A protein surface that mixes oily side chains with acidic ones poses an awkward chemical problem. A binder has to cover the oily part closely, yet any charge it shuts away from water needs a new partner. The site in this run, on a putative DNA-binding transcriptional regulator from Kluyvera, was such a surface, and the binder was a nanobody of 118 residues. Every structure and every verdict on binding here came from prediction, with nothing measured.

Target sequence: MSNSLKTAAYQVWGKKPIQHHHIIMDAILPFVKVIDCHKNKKLNLVYSGQDVCYFLFEGYGAFCRNSDGLMLSNIRAPHIAGLNNVILPYGEEYYIRPEKECVVMMASTDKVKDVIADNNLWQSLAIILAYQSYEFSGMINRLTGRSSYELICNQILALMDEPEDIRLSITPAQYIMNKTLLSRSYVMKILARLKSSQKNHH

Starting nanobody: EVQLVESGGGLVQAGGSLRLSCAASGSTLNPVLMRWYRQAPGKQRELVASIDNDGTTKYVDSVKGRFTISRDNAENTLYLQMNSLKPEDTAVYYCWDVWTRLRNPDYWGQGTQVTVSS

Residues are numbered sequentially along each chain, without an antibody numbering scheme. The target presented His22, Met25, Asp26 and Leu29 on helix, Phe57, Glu58, Val103 and Met105 on strands, and Val32, Val34 and Asp36 on loops. A script made each mutant with one swap in the working design, the best nanobody up to that point.

## Leucine 33 to tryptophan

The first mutant changed leucine 33 to tryptophan in the nanobody's CDR1 loop, where the leucine rested against the target's Met105. It scored far below the starting design. No reliable binding pose emerged, perhaps because the large, rigid indole could not fit the space that leucine had filled.

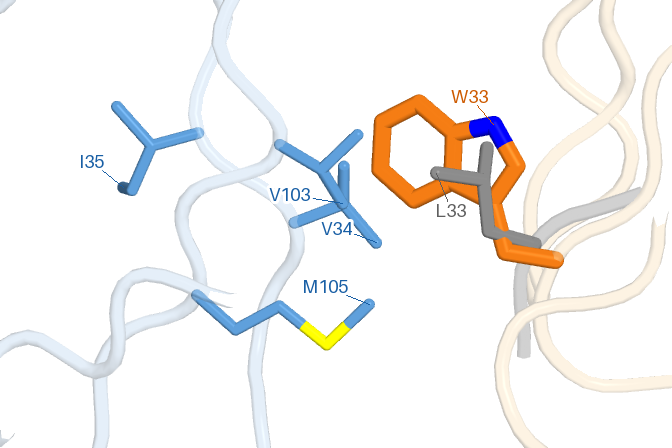
Leucine 33 to tryptophan, laid onto the earlier design's pose, with the old side chain in gray, the new one in orange and target Val34, Ile35, Val103 and Met105 in blue. Only one of the repeated predictions is pictured each time, with dashes for its possible hydrogen bonds; only those that persist from model to model count as bonds in the text.

## Tryptophan 99 to arginine

In CDR3, the nanobody's Trp99 hydrogen-bonded to target Asp26 and lay against Leu29. Swapping it to arginine gave a mutant that scored above the starting design and became the working design. Arg99 formed a salt bridge with Asp26 and still touched Leu29. A carbon stem with a positive tip probably suited a spot where an oily residue sat beside an acid.

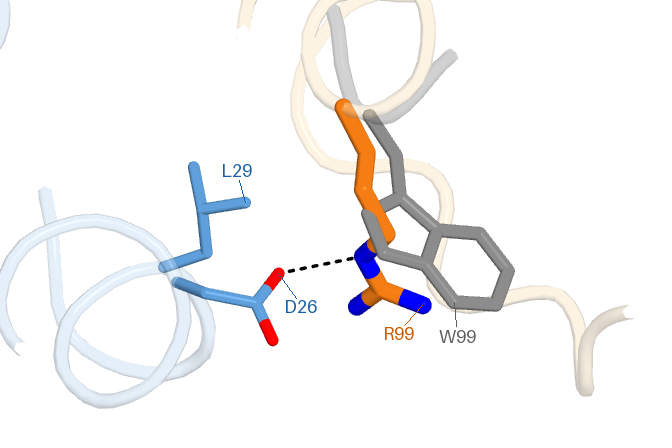
Tryptophan 99 to arginine, beside target Asp26 and Leu29.

## Valine 98 to threonine

Next door, the binder's Val98 nestled against target Phe57 and Met105. With threonine in its place, the mutant scored far below the working design. Thr98 kept both contacts and added target Leu29, while the binder's Val32 now touched the target's Val32. Threonine has nearly valine's shape, so the likely cost was a hydroxyl placed among nonpolar neighbours. More contacts did not make a better design.

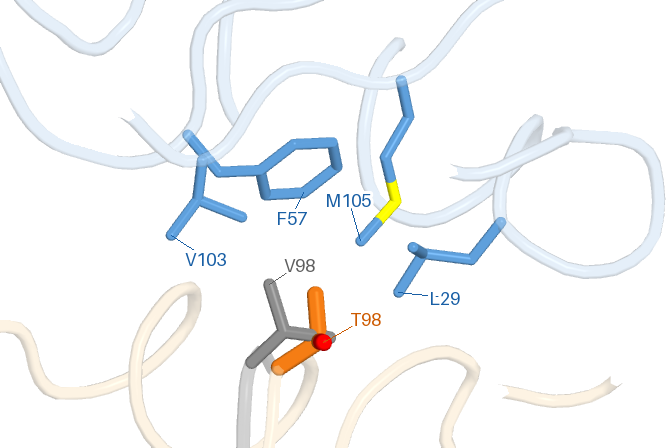
Valine 98 to threonine, among target Leu29, Phe57, Val103 and Met105.

## Valine 98 to arginine

Another mutant changed the same valine, still lying on target Phe57 and Met105, to arginine. This one scored far below the working design and had no dependable pose. A long, charged side chain was presumably a poor match for that oily patch.

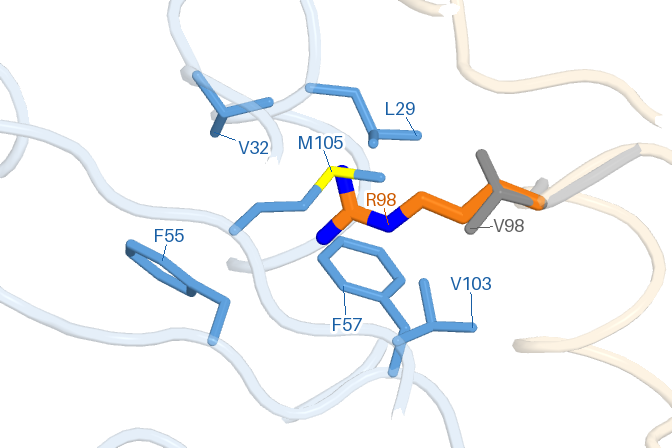
Valine 98 to arginine, laid onto the earlier design's pose near target Leu29, Phe57, Val103 and Met105.

## Leucine 33 to isoleucine

Changing the binder's leucine 33 to isoleucine put an isomer in place of the residue touching target Met105. The result scored far below the working design, and the complex could not be modelled with confidence. The two residues match in size and oiliness, which suggested that shape mattered: isoleucine branches closer to the backbone.

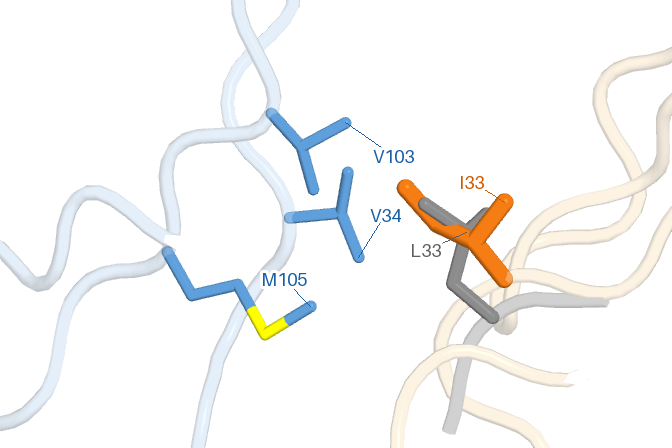
Isoleucine replacing leucine 33, near target Val34, Val103 and Met105.

## Aspartate 52 to leucine

The nanobody's Asp52, in CDR2, leaned on target Val34, and the swap to leucine gave that valine a nonpolar neighbour. The mutant scored far below the working design, with no trustworthy pose. The aspartate's polar end may have been needed to face water or support its own loop.

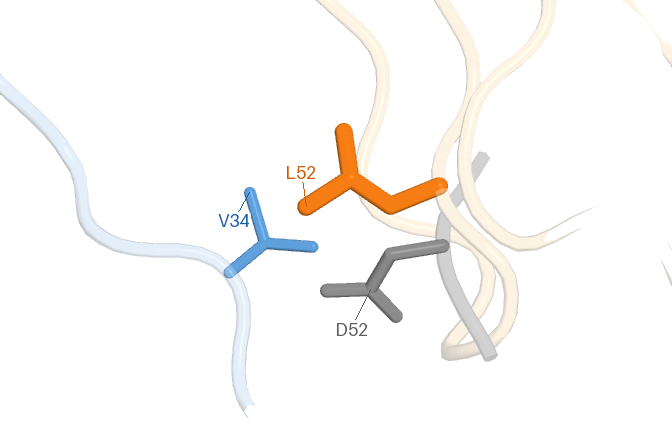
Aspartate 52 to leucine, next to target Val34.

## Valine 32 to isoleucine

In CDR1, the binder's Val32 touched both target Leu29 and Met105. Lengthened by one carbon to isoleucine, it scored below the working design. Both contacts survived, though the backbone of binder Leu102 lost a hydrogen bond to target His22. The contacts gave no clear explanation, but the space may have been too snug for more bulk.

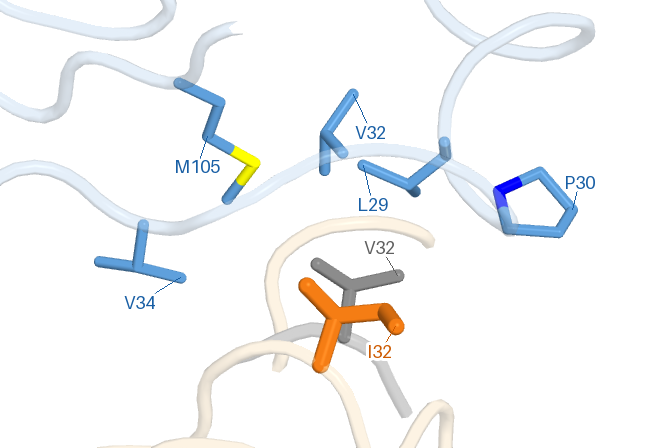
Valine 32 to isoleucine, with target Leu29, Pro30, Val32, Val34 and Met105.

## Valine 32 to serine

Swapping binder valine 32 to serine set a small polar residue where the valine had met target Leu29 and Met105. That mutant scored far below the working design. Ser32 only grazed Leu29 and no longer reached Met105, so lost nonpolar packing was the probable cause.

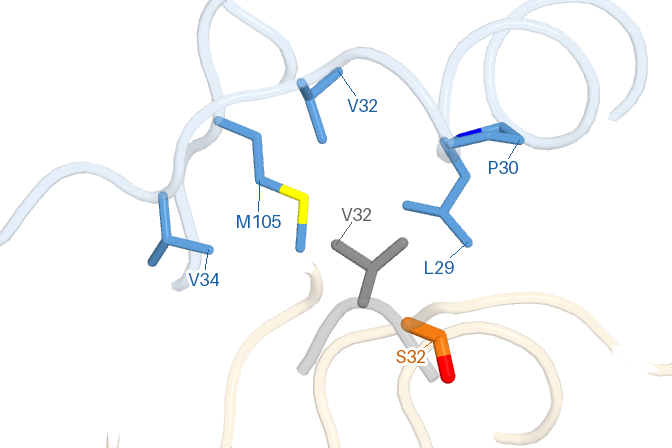
Valine 32 to serine, facing target Leu29, Pro30, Val32, Val34 and Met105.

## Aspartate 52 to asparagine

At the contact with target Val34, changing binder aspartate 52 to asparagine removed a charge while keeping the shape. It scored about level with the working design, and the aspartate stayed. Asn52 still touched Val34, while binder Leu102 lost its backbone hydrogen bond to target His22 at no evident cost. Set beside the leucine mutant, this suggested that position 52 needed polarity more than charge.

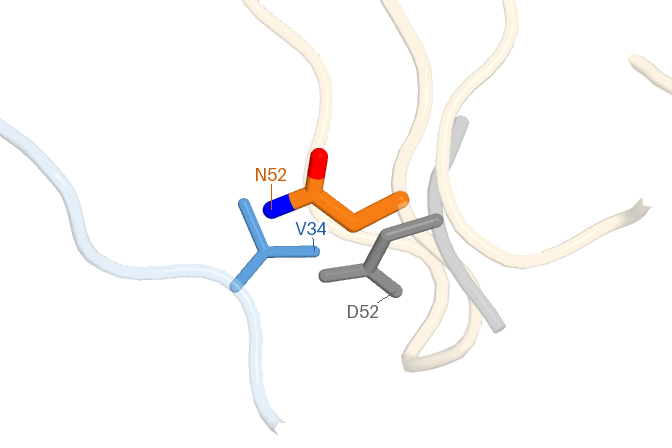
Aspartate 52 to asparagine, beside target Val34.

## Leucine 102 to tyrosine

Leu102 in the binder's CDR3 sat against target His22, Met25 and Phe57, with its backbone hydrogen-bonded to His22. The swap to tyrosine scored above the working design and was carried forward along with Arg99.

Tyr102 lay on the same residues and hydrogen-bonded to the backbones of His22 and Asp26, as well as to the Asp26 side chain. Elsewhere, binder Arg35 gained a salt bridge to target Glu58, and binder Arg103 settled against His22. Tyrosine probably helped by offering both a ring for packing and a hydroxyl for the polar groups nearby.

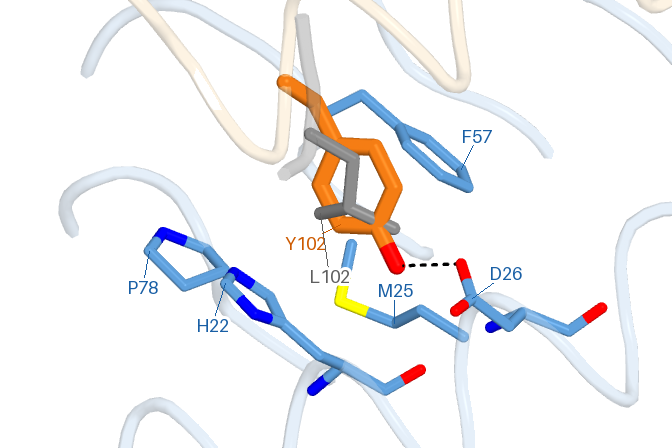
Leucine 102 to tyrosine, among target His22, Met25, Asp26, Phe57 and Pro78.

## Arginine 103 to asparagine

The binder's Arg103 lay along target His22 and Asp26, forming a salt bridge with the latter. Asparagine there scored far below the working design. Asn103 merely brushed His22, and the salt bridge was gone. Binder Tyr102 also lost its packing on target Met25 and its hydrogen bonds to the His22 and Asp26 backbones, though its own backbone now bonded to His22. The arginine seemed both to pair with the acid and to steady its neighbour.

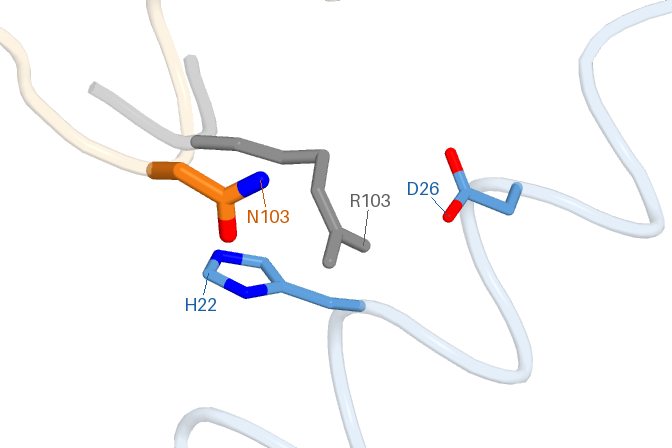
Arginine 103 to asparagine, near target His22 and Asp26.

## Valine 32 to arginine

Back on target Leu29 and Met105, binder valine 32 was swapped to arginine. The mutant scored far below the working design. Arg32 kept Leu29 and hydrogen-bonded to the backbone of the target's Val32, but lost Met105. Binder Arg35 lost its salt bridge to target Glu58, Arg99 left Leu29, and Tyr102 lost its bond to the His22 backbone. Accommodating the long side chain apparently disturbed the wider interface.

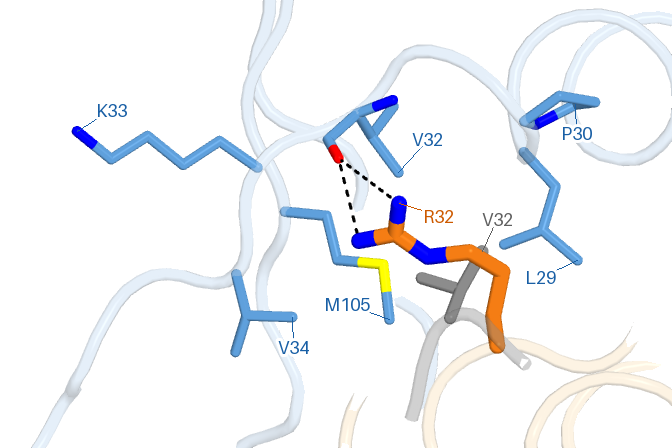
Valine 32 to arginine, with target Leu29, Pro30, Val32, Lys33, Val34 and Met105.

## Tyrosine 102 to serine

Changing binder tyrosine 102 to serine kept a hydroxyl but removed the ring that covered target His22, Met25 and Phe57. It scored below the working design. Ser102 retained only the Phe57 contact and a bond from its backbone to His22, and binder Arg103 no longer rested on His22. Serine was probably too short to supply tyrosine's packing or reach Asp26.

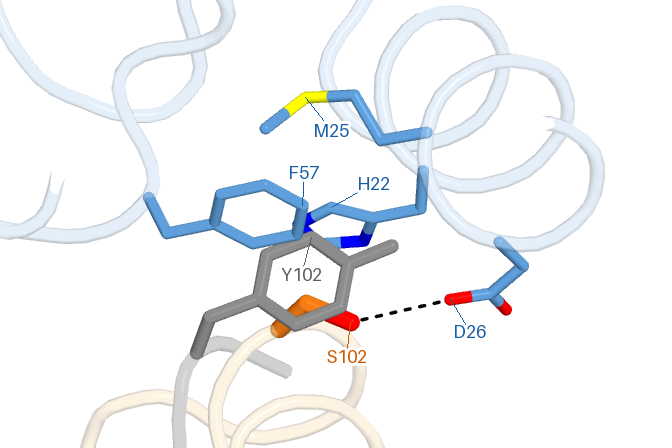
Tyrosine 102 to serine, beside target His22, Met25, Asp26 and Phe57.

## Arginine 103 to threonine

Binder arginine 103, which touched target His22 and paired with Asp26, was next swapped to threonine. This scored far below the working design. Thr103 hardly reached His22 and made no salt bridge, and binder Tyr102 lost its bond to the His22 backbone. As with asparagine, a short neutral residue seemed unable to replace arginine's reach and charge.

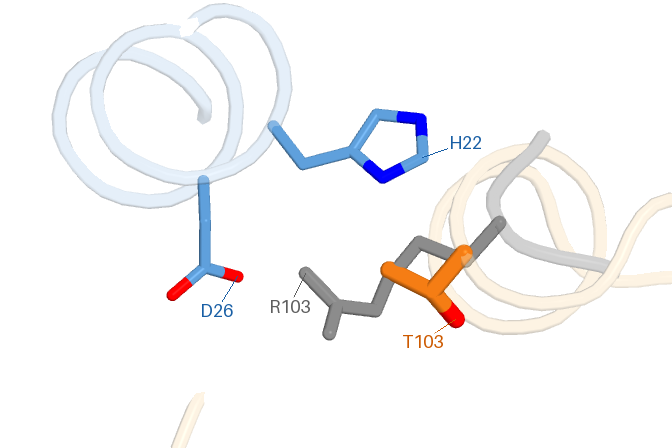
Arginine 103 to threonine, near target His22 and Asp26.

## Asparagine 30 to serine

The nanobody's Asn30, in CDR1, only skimmed target Leu29. The serine mutant scored above the working design and took its place. Ser30 touched Leu29 just as lightly, so the contacts did not explain the gain.

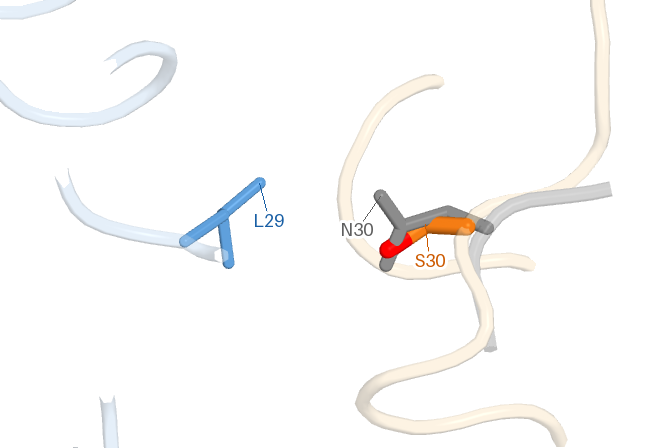
Asparagine 30 to serine, next to target Leu29.

## Serine 30 to glycine

Swapping serine 30 to glycine removed the binder side chain that brushed target Leu29. The mutant scored below the working design. Gly30 made no consistent contact with the target, and its extra flexibility may have loosened CDR1.

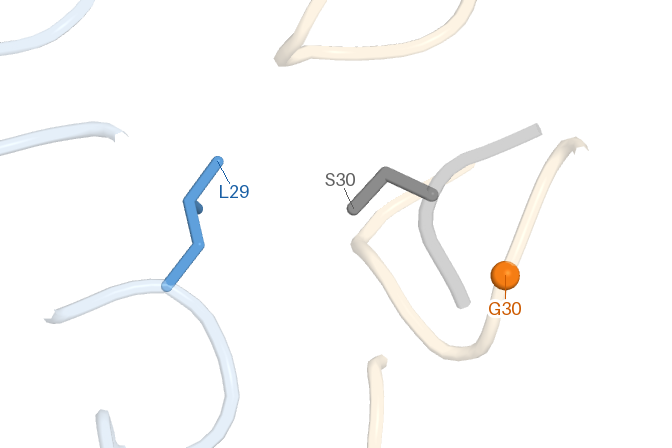
Serine 30 to glycine, next to target Leu29.

## Leucine 33 to valine

Binder leucine 33, still resting on target Met105, was shortened to valine. The mutant scored far below the working design. Val33 still touched Met105, so the contacts alone did not account for the drop. Together with the tryptophan and isoleucine mutants, it pointed to a need for leucine's particular shape.

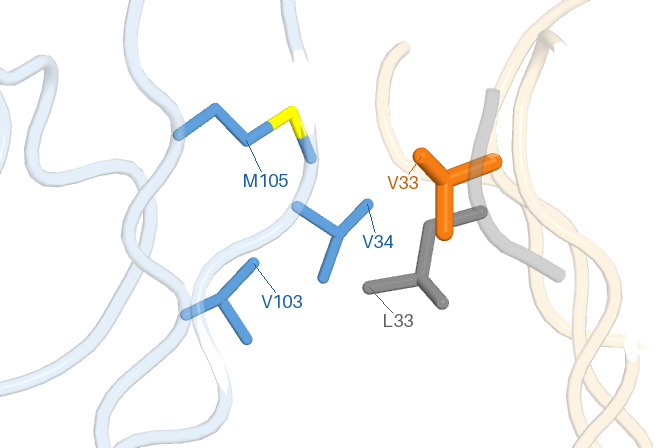
Leucine 33 to valine, near target Val34, Val103 and Met105.

## What this target wants

The best design carried three swaps: asparagine 30 to serine, tryptophan 99 to arginine and leucine 102 to tyrosine. It scored far above the start, and its interface was predicted with confidence.

Final nanobody: EVQLVESGGGLVQAGGSLRLSCAASGSTLSPVLMRWYRQAPGKQRELVASIDNDGTTKYVDSVKGRFTISRDNAENTLYLQMNSLKPEDTAVYYCWDVRTRYRNPDYWGQGTQVTVSS

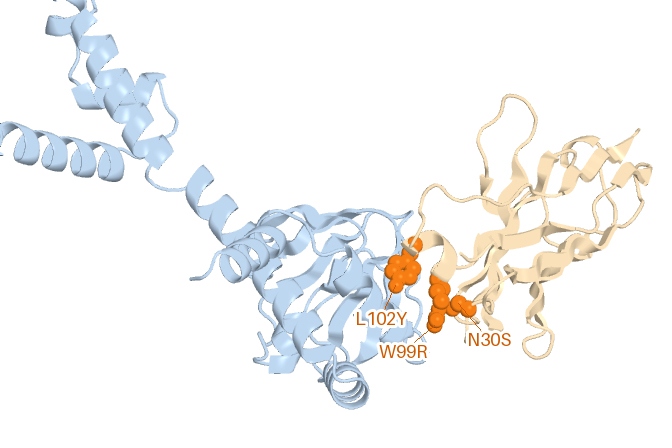
The final complex, with the target in pale blue, the nanobody in pale orange and the side chains that differ from the start as orange spheres.

On the oily patch formed by target Leu29, Phe57 and Met105, the predictions favored closely fitted aliphatic side chains: binder Val32, Leu33 and Val98. Every replacement tried at these positions scored lower, even conservative ones. Binder Trp96 covered target Val103 beside them but was never varied.

Near target His22 and Asp26, the predictions favored long side chains with polar or positive tips. Binder Tyr102 combined packing with hydrogen bonds, and Arg103 held the salt bridge to Asp26. Arginine was also preferred to tryptophan at 99, although in the final model it kept only its Leu29 contact. Further salt bridges joined binder Arg35 to target Glu58 and binder Lys58 to target Asp36, but no swap tested them.

Elsewhere, modest polar residues did best: serine at binder position 30, and aspartate or asparagine at 52. The predictions argued against adding bulk or polarity on the oily patch, putting leucine at 52 or glycine at 30, and cutting back the side chains at 102 and 103.